The target is an acetyltransferase from Lactobacillales, or possibly one domain of it, and the binder is a 90-residue minibinder. None of these binders has been made or tested, so every structure and binding effect here is a prediction.

Target sequence: MIKKISQMTHTQLDRLMVIWLNSNSDAHEFIGQDYWKSHEVEVRAALPNAEIYVYETEDEILGFIGLIDNYIAGLFVDKAYRGLGIGRQLLAEAKKEKDDLQLQVFVKNTQAVTFYQSQDFAILTTQLDEKTNETELVMTWVKK

Starting binder sequence: DDDDEEEFLDIFGALGRPRRDPRFRRLLRRYLRRYRAFRRLFRRRGRPPSEEEIEEFRRELEEEAERAEDPQDRLYIKIIIVVLIAFLSL

A model of the two together, with the target as the first chain:
């Protein structure tokens, strides 16, 4: 059910943007939805230029991971389908393709931090994001 | 144009947040100069760049990225390229 998108259609992009906005709004209530909405145009422009793997069923994309080389720009799963291992499967696909991975995640997004630690990511450093006044972790994974 | 660095840093904040690393800021400034020069060329020509011209520009920047000796620099440059190329498509 995992597939790499080679030519992103408008329908696929629309669906990815819904998942992206809803996931970030839900996971980052401490920031507020207006922040994510204000960058929607830029993210929409950037997604077709990234390496995208989707988890899809017969009729619908349920989650995706976006990569720029070994950087995870995002990993998102439709809220209705969380807890079914979709995020783990998407991340496992990225691990097949890369020798190491790097990402950033807000400290307050405790579900994501716990998830990545369970997936053998380690904390490399911390950073303060001055726009949001929130602390972020830089996390890395290296293939064994 | 010289003061749009902070605008691009805000966008990187939405896309994965290397913006506070001084190394990232130095690299962004370097590649913004290339991006601005490319835009000025087509503004003087009175037409937008074609898809082929944008792809050629992307290839040039990616070739420069591969010459970077530090793996972290290469990663940062690749992230910058993705965003700059996306903006040429807007």
């Amino acid at each position: 059910m995992i597939k790499k998108i080679s030519q992103m259609t408008h329908t696929q992009l629309d669906r990815l943007m819904v998942i992206w906005l809803n996931s970030n709004s839900d996971a980052h209530e401490f920031i507020g939805q207006d922040y994510w909405k204000s960058h929607e145009v830029e993210v929409r422009a950037a997604l077709p230029n990234a390496e995208i793997y989707v988890y899809e069923t017969e009729d619908e994309i349920l989650g995706f991971i976006g990569l720029i080389d070994n950087y995870i720009a995002g990993l998102f799963v439709d809220k209705a389908y969380r807890g079914l291992g979709i995020g783990r499967q998407l991340l496992a696909e990225a691990k097949k393709e890369k020798d190491d991975l790097q990402l950033q995640v807000f400290v307050k997004n405790t579900q994501a931090v716990t998830f990545y630690q369970s997936q053998d990511f380690a904390i490399l450093t911390t950073q303060l994001d001055e726009k949001t006044n929130e602390t972020e972790l830089v996390m890395t994974w290296v293939k064994k | 144009d010289d003061d749009d660095e902070e605008e691009f840093l805000d966008i990187f904040g939405a896309l994965g947040r290397p913006r506070r690393d001084p190394r990232f800021r130095r690299l962004l400034r370097r590649y913004l100069r290339r991006y601005r020069a490319f835009r000025r060329l087509f503004r003087r020509r009175g037409r937008p760049p074609s898809e082929e011209e944008i792809e050629e520009f992307r290839r040039e920047l990616e070739e420069e990225a591969e010459r970077a000796e530090d793996p972290q620099d290469r990663l940062y440059i690749k992230i910058i390229i993705v965003v700059l190329i996306a903006f040429l498509s807007l």

The target's site spans helix residues (W20, Y35, W36, H39, V41–V43, A45, A46, N49), strand residues (I68, Y71, A73, Q102, Q104, Q127–D129) and loop residues (D69, N70, E130, K131). The starting binder meets it with helix 1, the loop that follows, and helix 4. Each mutant is made from, and compared with, the best binder so far, called the working design. Mutated residues always belong to the binder, and the residues they touch belong to the target.

What do A14V, R17L and S89Q do together? A14 in helix 1 touches H39 and makes a backbone hydrogen bond to Y35. Loop residue R17 contacts Q104 and F106 and forms a salt bridge with E136, while S89 in helix 4 has no steady partner. Predicted binding is greatly improved, and this mutant becomes the working design. V14 adds packing against W20 and Y35, L17 settles against I68, Y71 and A73, and Q89 hydrogen-bonds to N49. Burying more nonpolar surface probably helps, though no single mutation can be credited.

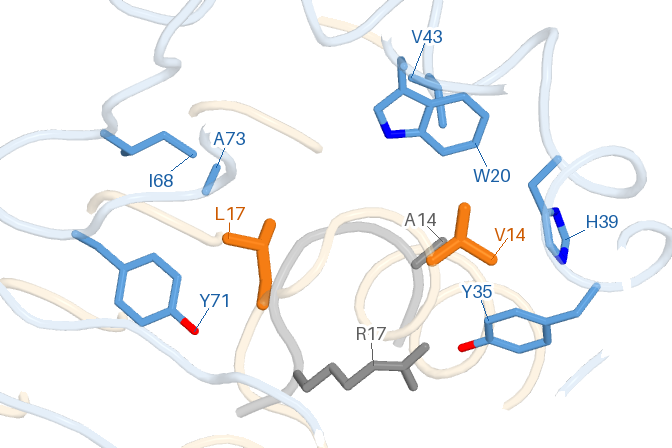
R17L and A14V near target W20, Y35, H39, I68, Y71 and A73, with old side chains gray, new ones orange and target residues blue. Each close-up shows one of several predicted models, with close polar atoms joined by dashes; the discussion ignores those that don't recur across predictions.

How does the binder take I11F, V14G and R19Y? In helix 1, I11 lies against H39 and E42, and V14 against W20, Y35 and H39. Loop residue R19 pairs with D129 and touches K131. Predicted affinity falls. F11 keeps only E42, G14 hardly reaches the target, and Y19 trades the salt bridge for hydrogen bonds to D129 and the K131 backbone. Glycine likely leaves a gap among the aromatic rings and may loosen the helix.

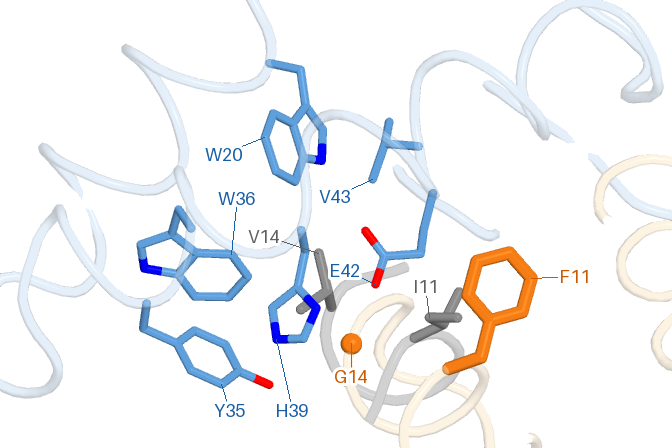
V14G and I11F beside target W20, Y35, H39 and E42.

What follows from V14S and A86E? V14 sits in that aromatic cluster, and A86 in helix 4 rests on A45 and A46. Predicted binding is sharply reduced. No reliable binding arrangement emerges, so the new contacts are unknown. Both mutations put polar groups against largely nonpolar surfaces, and either could be responsible.

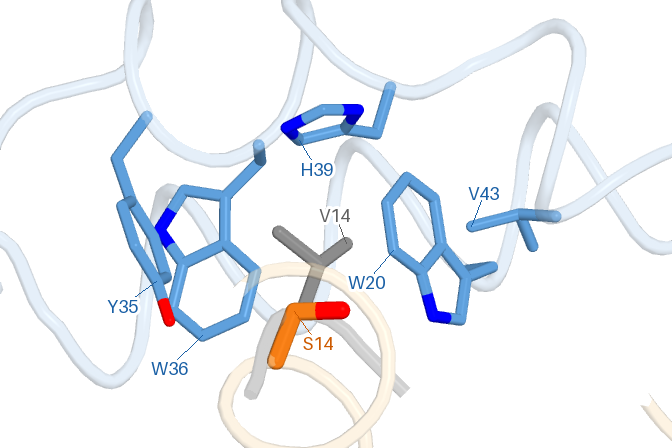
V14S, laid onto the earlier design's pose, with target W20, Y35, W36 and H39.

What about Q89H alone, where the glutamine near the end of helix 4 hydrogen-bonds to N49? Predicted binding is essentially unchanged, and the working design keeps Q89. The histidine finds no lasting partner, which suggests that this hydrogen bond contributes little.

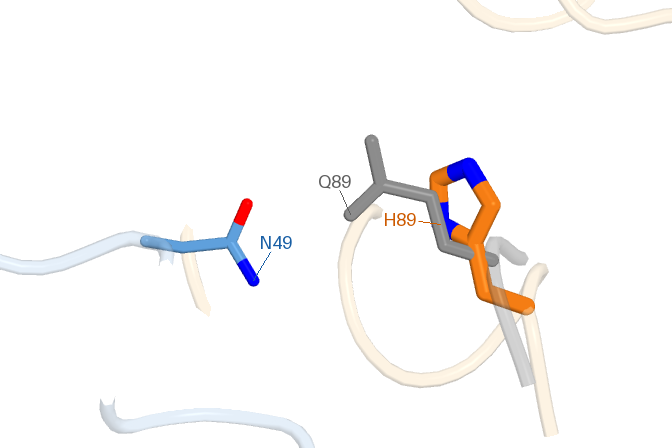
Q89H next to target N49.

Where do the loop mutations L17E and D21Q lead? L17 covers I68, Y71 and A73, while D21 only grazes Q127. Predicted affinity drops steeply. Q21 now packs against Q127, but E17 makes little contact with the target. The likely cost is a charged group, which needs water or a countercharge, facing a hydrophobic patch.

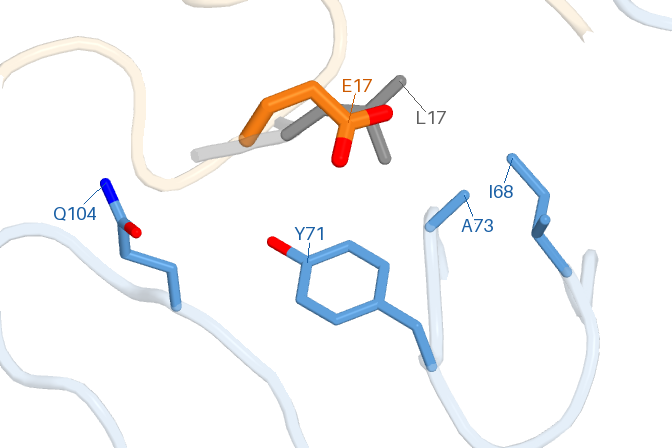
L17E with target I68, Y71, A73 and Q104.

What is the effect of V14T, Q72N and V82A? V14 packs among the aromatic rings. In helix 4, Q72 hydrogen-bonds to Q102, and V82 touches N49 and I68. The result is a large fall in predicted affinity, with no trustworthy pose to inspect. Threonine resembles valine in shape but carries a hydroxyl, and the other mutations shorten side chains, so several contacts may suffer at once.

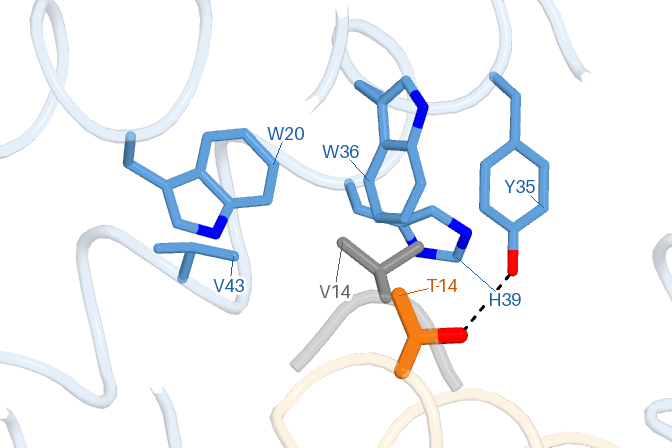
V14T among target W20, Y35, W36 and H39.

How do E6Q, I11N and P18L fare? E6 in helix 1 just brushes K131, I11 touches H39 and E42, and loop residue P18 lies against Y71. Predicted binding is much reduced. The binder shifts on the target, the new side chains make at most glancing contact, and binder V14 loses W20 and Y35. Removing isoleucine's packing or proline's rigidity could have unseated this region.

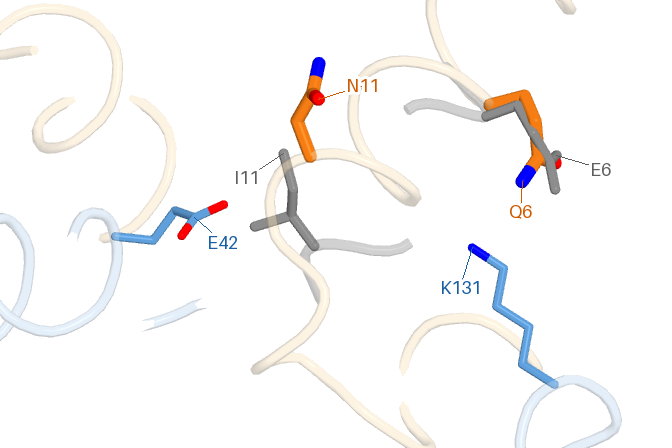
I11N and E6Q near target E42 and K131, with the old binder laid onto the new pose.

What does L75F do by itself, given that this helix 4 leucine packs against N70 and Y71? Predicted affinity falls a long way. F75 touches Y71 and Q102 instead, while binder L15 loses V43 and A46 and binder P18 loses Y71. The ring seems too bulky here, disturbing the way helix 1 and the loop sit.

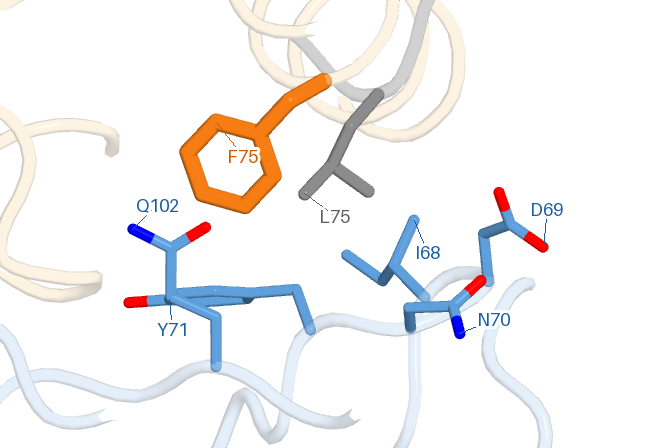
L75F beside target N70, Y71 and Q102.

What comes of L15V, L17R and R58I? L15 in helix 1 contacts V43 and A46, L17 covers the I68 patch, and R58 in helix 3 hydrogen-bonds to N49. Predicted binding is heavily reduced. The shorter V15 scarcely reaches V43, R17 turns back to Q104 and F106, and I58 has no stable partner. Lost hydrophobic packing at 15 and 17 is a plausible cause.

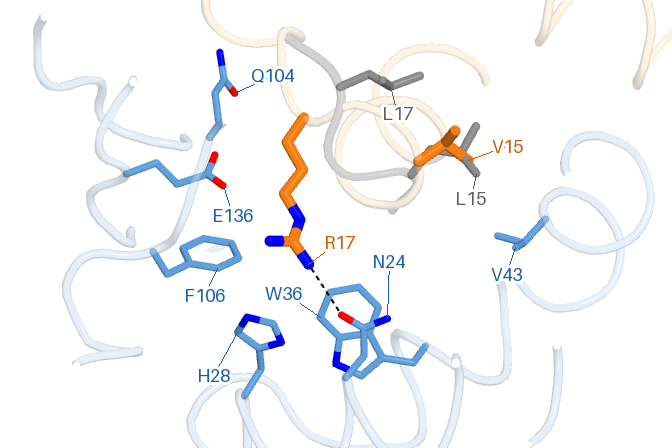
L17R and L15V with target residues including V43, Q104, F106 and E136.

And L17N, P18G and Q72N? L17 and P18 both lean on Y71, with L17 also on I68 and A73, and Q72 bonds to Q102. This combination brings a steep loss of predicted affinity. N17 makes only a backbone hydrogen bond to Q104, G18 leaves Y71, and N72 no longer holds Q102. A more polar, more flexible loop probably covers the patch poorly.

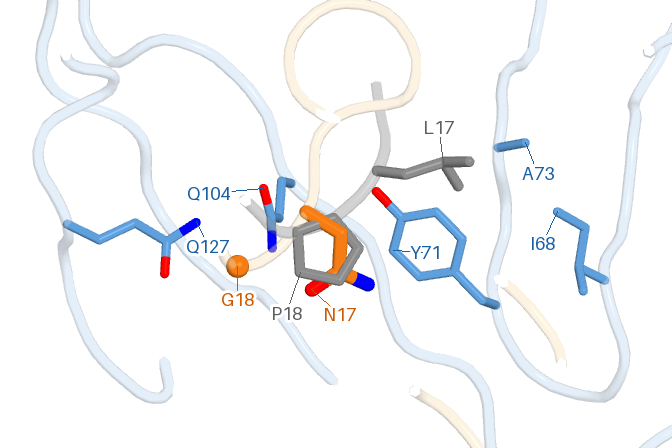
L17N and P18G near target I68, Y71, A73 and Q104.

How do P18Q and Q89R compare with a proline that rests on Y71 and a glutamine that bonds to N49? Predicted binding is reduced. R89 preserves the N49 bond, and Q18 moves to Q127 and V138, hydrogen-bonding to Q127. Binder L15 meanwhile loses V43 and A46, so the new contacts may not repay the displaced packing.

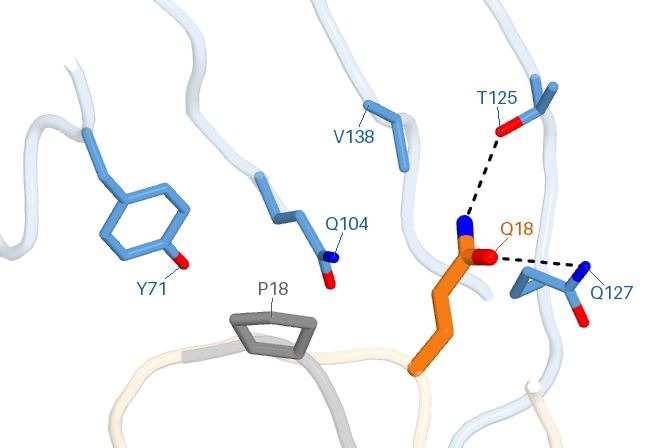
P18Q with target Y71, Q127 and V138.

What happens with L15Y and R20H? L15 touches V43 and A46, and loop residue R20 runs along Q127, L128 and D129, bonding to the L128 backbone. Predicted affinity falls markedly. Y15 keeps its partners and adds A73, H20 hydrogen-bonds to D129 and the E130 backbone, and binder V14 loses its bond to Y35. These contacts do not readily explain so large a drop.

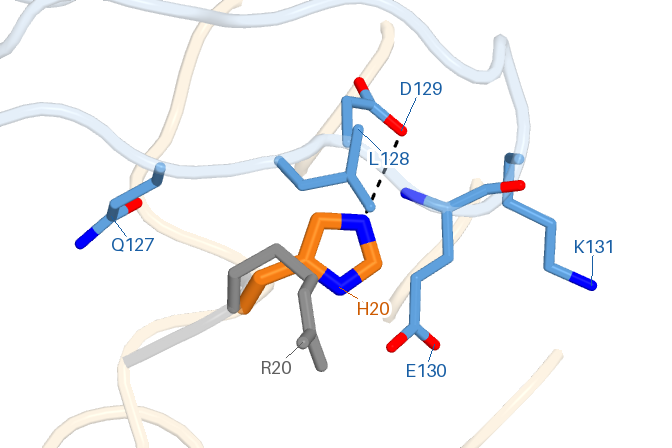
R20H along target Q127, L128, D129 and E130.

What is the net effect of R19V, A86L and F87S? R19 forms the salt bridge to D129, while in helix 4 A86 touches A45 and A46 and F87 touches E42. Predicted binding stays about level, and the mutations are not kept. V19 and S87 lose those contacts, and L86 packs against A46 and N49. Either the lost contacts matter little or gains elsewhere offset them.

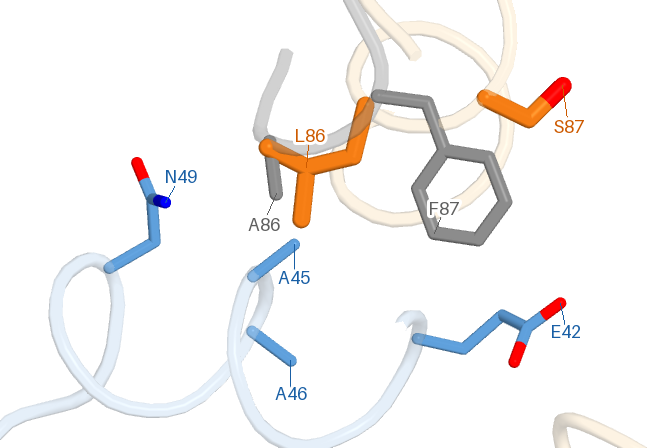
A86L and F87S near target E42, A45, A46 and N49.

How does the binder respond to G13R, V14G and L17R? G13 in helix 1 makes a backbone hydrogen bond to Y35, V14 fills the aromatic cluster, and L17 covers I68, Y71 and A73. Predicted binding is far weaker. R13 contacts Y35 and pairs with D129, but it sits near the like-charged K131, and binder R19 loses its own bridge to D129. G14 and R17 only skim the target, so the loss of their nonpolar packing probably dominates.

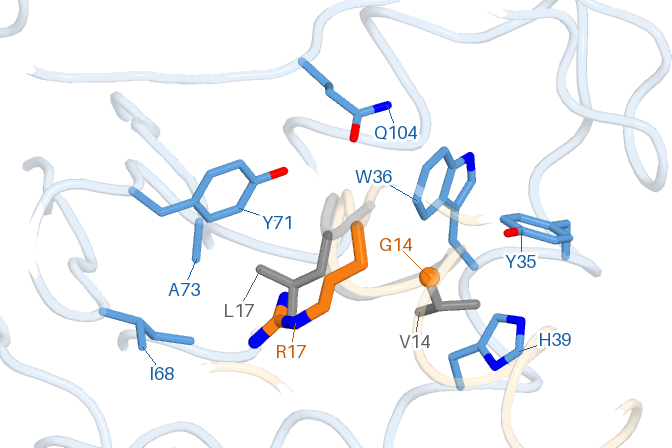
L17R and V14G with target Y35, H39, I68, Y71 and A73.

What results from R20N and I79R? R20 lies along Q127–D129, and I79 in helix 4 packs against I68 and Y71. A large reduction in predicted binding follows. N20 retains the bond to the L128 backbone, while R79 keeps Y71 but loses I68. Putting a charge against that hydrophobic surface may be the greater cost, though the mutations are not separated.

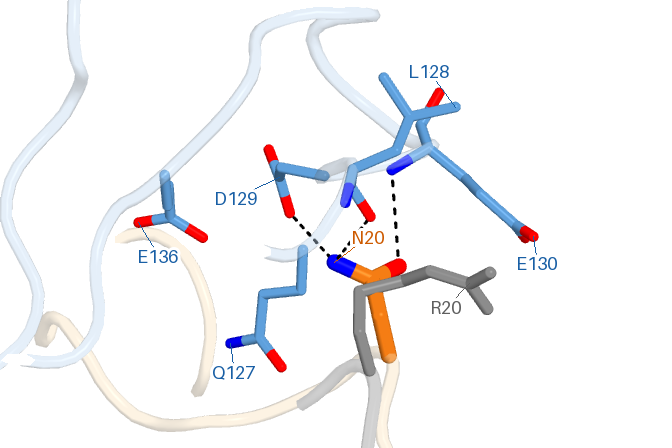
R20N beside target Q127, L128, D129 and E130.

What do E6D and V82A bring, when E6 is only faintly in contact with K131 and V82 packs against N49 and I68? Predicted affinity falls. D6 has no steady partner, and A82 keeps I68 but loses N49. Since position 6 had little contact to lose, the smaller side chain at 82 is the likelier cause.

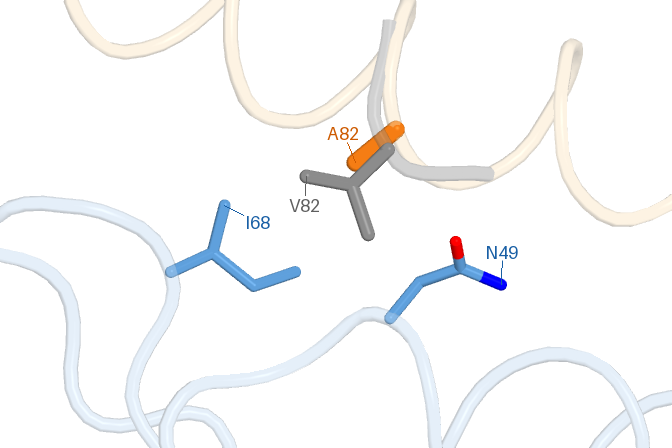
V82A with target N49 and I68.

What about L17F alone, at the loop position facing I68, Y71 and A73? Predicted affinity rises, and this mutant becomes the working design. F17 has the same partners as the leucine, even as binder V14 and R20 lose hydrogen bonds. Its broad ring presumably covers the patch more fully, which fits the poor showing of mutants with charged or polar residues here.

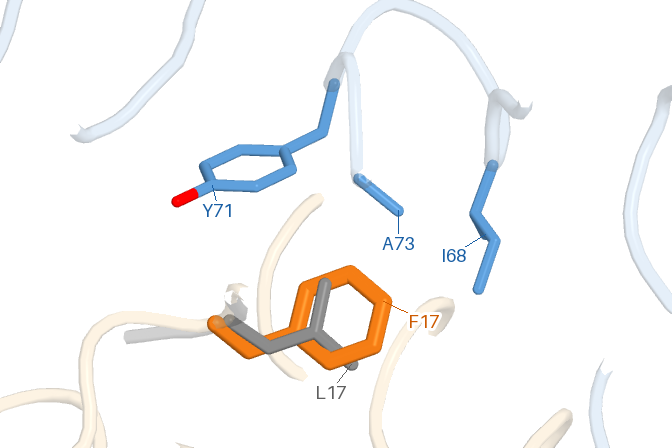
L17F with target I68, Y71 and A73.

How do L28F and L75I turn out? L28 in helix 2 has no steady target contact, and L75 now touches D69, N70 and Y71. Predicted binding is improved, and both mutations join the working design. F28 remains off the interface and I75 keeps the same partners. Binder V14 regains its bond to Y35, and binder R20 swaps a salt bridge to E136 for one to E130. Isoleucine may fit where phenylalanine seemed to crowd, or F28 may steady the fold, but the contacts cannot tell these apart.

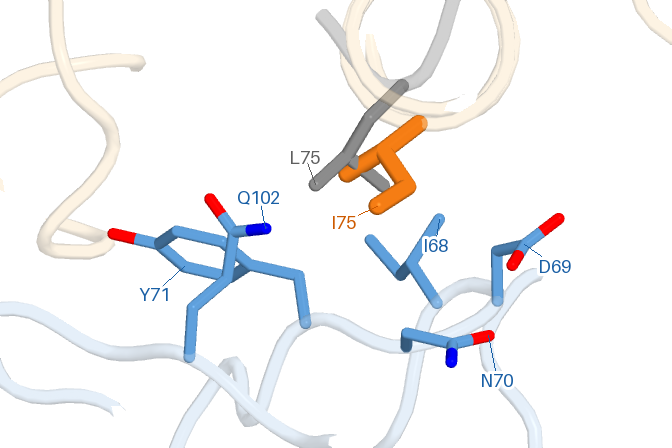
L75I beside target D69, N70 and Y71.

What do D21Q and A86G do, with D21 at the fringe of Q127 and A86 resting on A45 and A46? Predicted binding is reduced. Q21 gains a hydrogen bond to Q127, but G86 makes only faint contact. Glycine removes a packing methyl group and tends to destabilize helices, which likely outweighs the new bond.

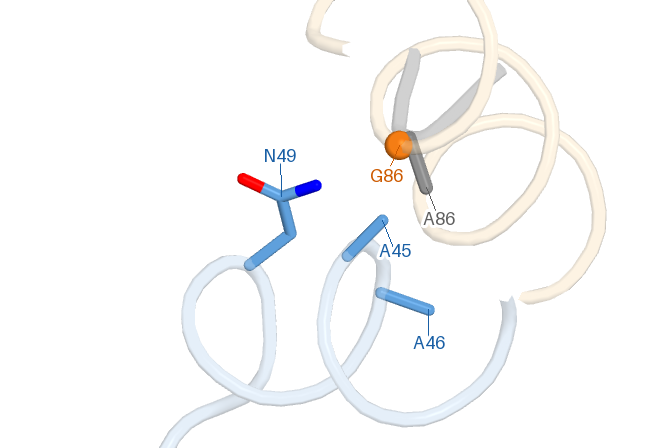
A86G near target A45, A46 and N49.

The best design overall is the one that gained L28F and L75I. It differs from the start by A14V, R17F, L28F, L75I and S89Q, and it has much better predicted binding and a confidently modelled interface.

Final binder sequence: DDDDEEEFLDIFGVLGFPRRDPRFRRLFRRYLRRYRAFRRLFRRRGRPPSEEEIEEFRRELEEEAERAEDPQDRIYIKIIIVVLIAFLQL

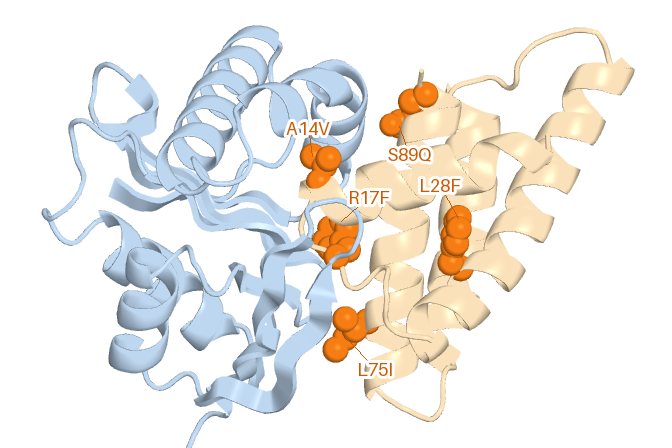
The final complex, with the target pale blue, the binder pale orange and side chains that differ from the start as orange spheres.

For this target, the predictions favor a binder that covers two largely nonpolar areas. Target I68, Y71 and A73 suit a hydrophobic side chain at binder position 17, with phenylalanine preferred to leucine. Binder P18, I79 and an aliphatic residue at 75 also pack against target Y71. The target's W20, Y35, W36 and H39 cluster suits valine at binder position 14, flanked by I11 and L15, although this evidence comes from combined mutations.

Further along binder helix 4, the predictions favor valine at 82 and a nonpolar side chain at 86. Polar contacts line the edges, including binder R74 and K78 with target D69, and binder R19 and R20 with target D129 and E130. Some look negotiable, since losing those of binder R19 or Q89 leaves predicted binding about the same in the mutants R19V/A86L/F87S and Q89H.

The clearest single mutation to avoid is phenylalanine at 75. Mutants with polar or charged residues at 14, 17 or 79, glycine at 14 or 86, or a replacement for P18 also have lower predicted affinity, even when they gain a hydrogen bond or salt bridge.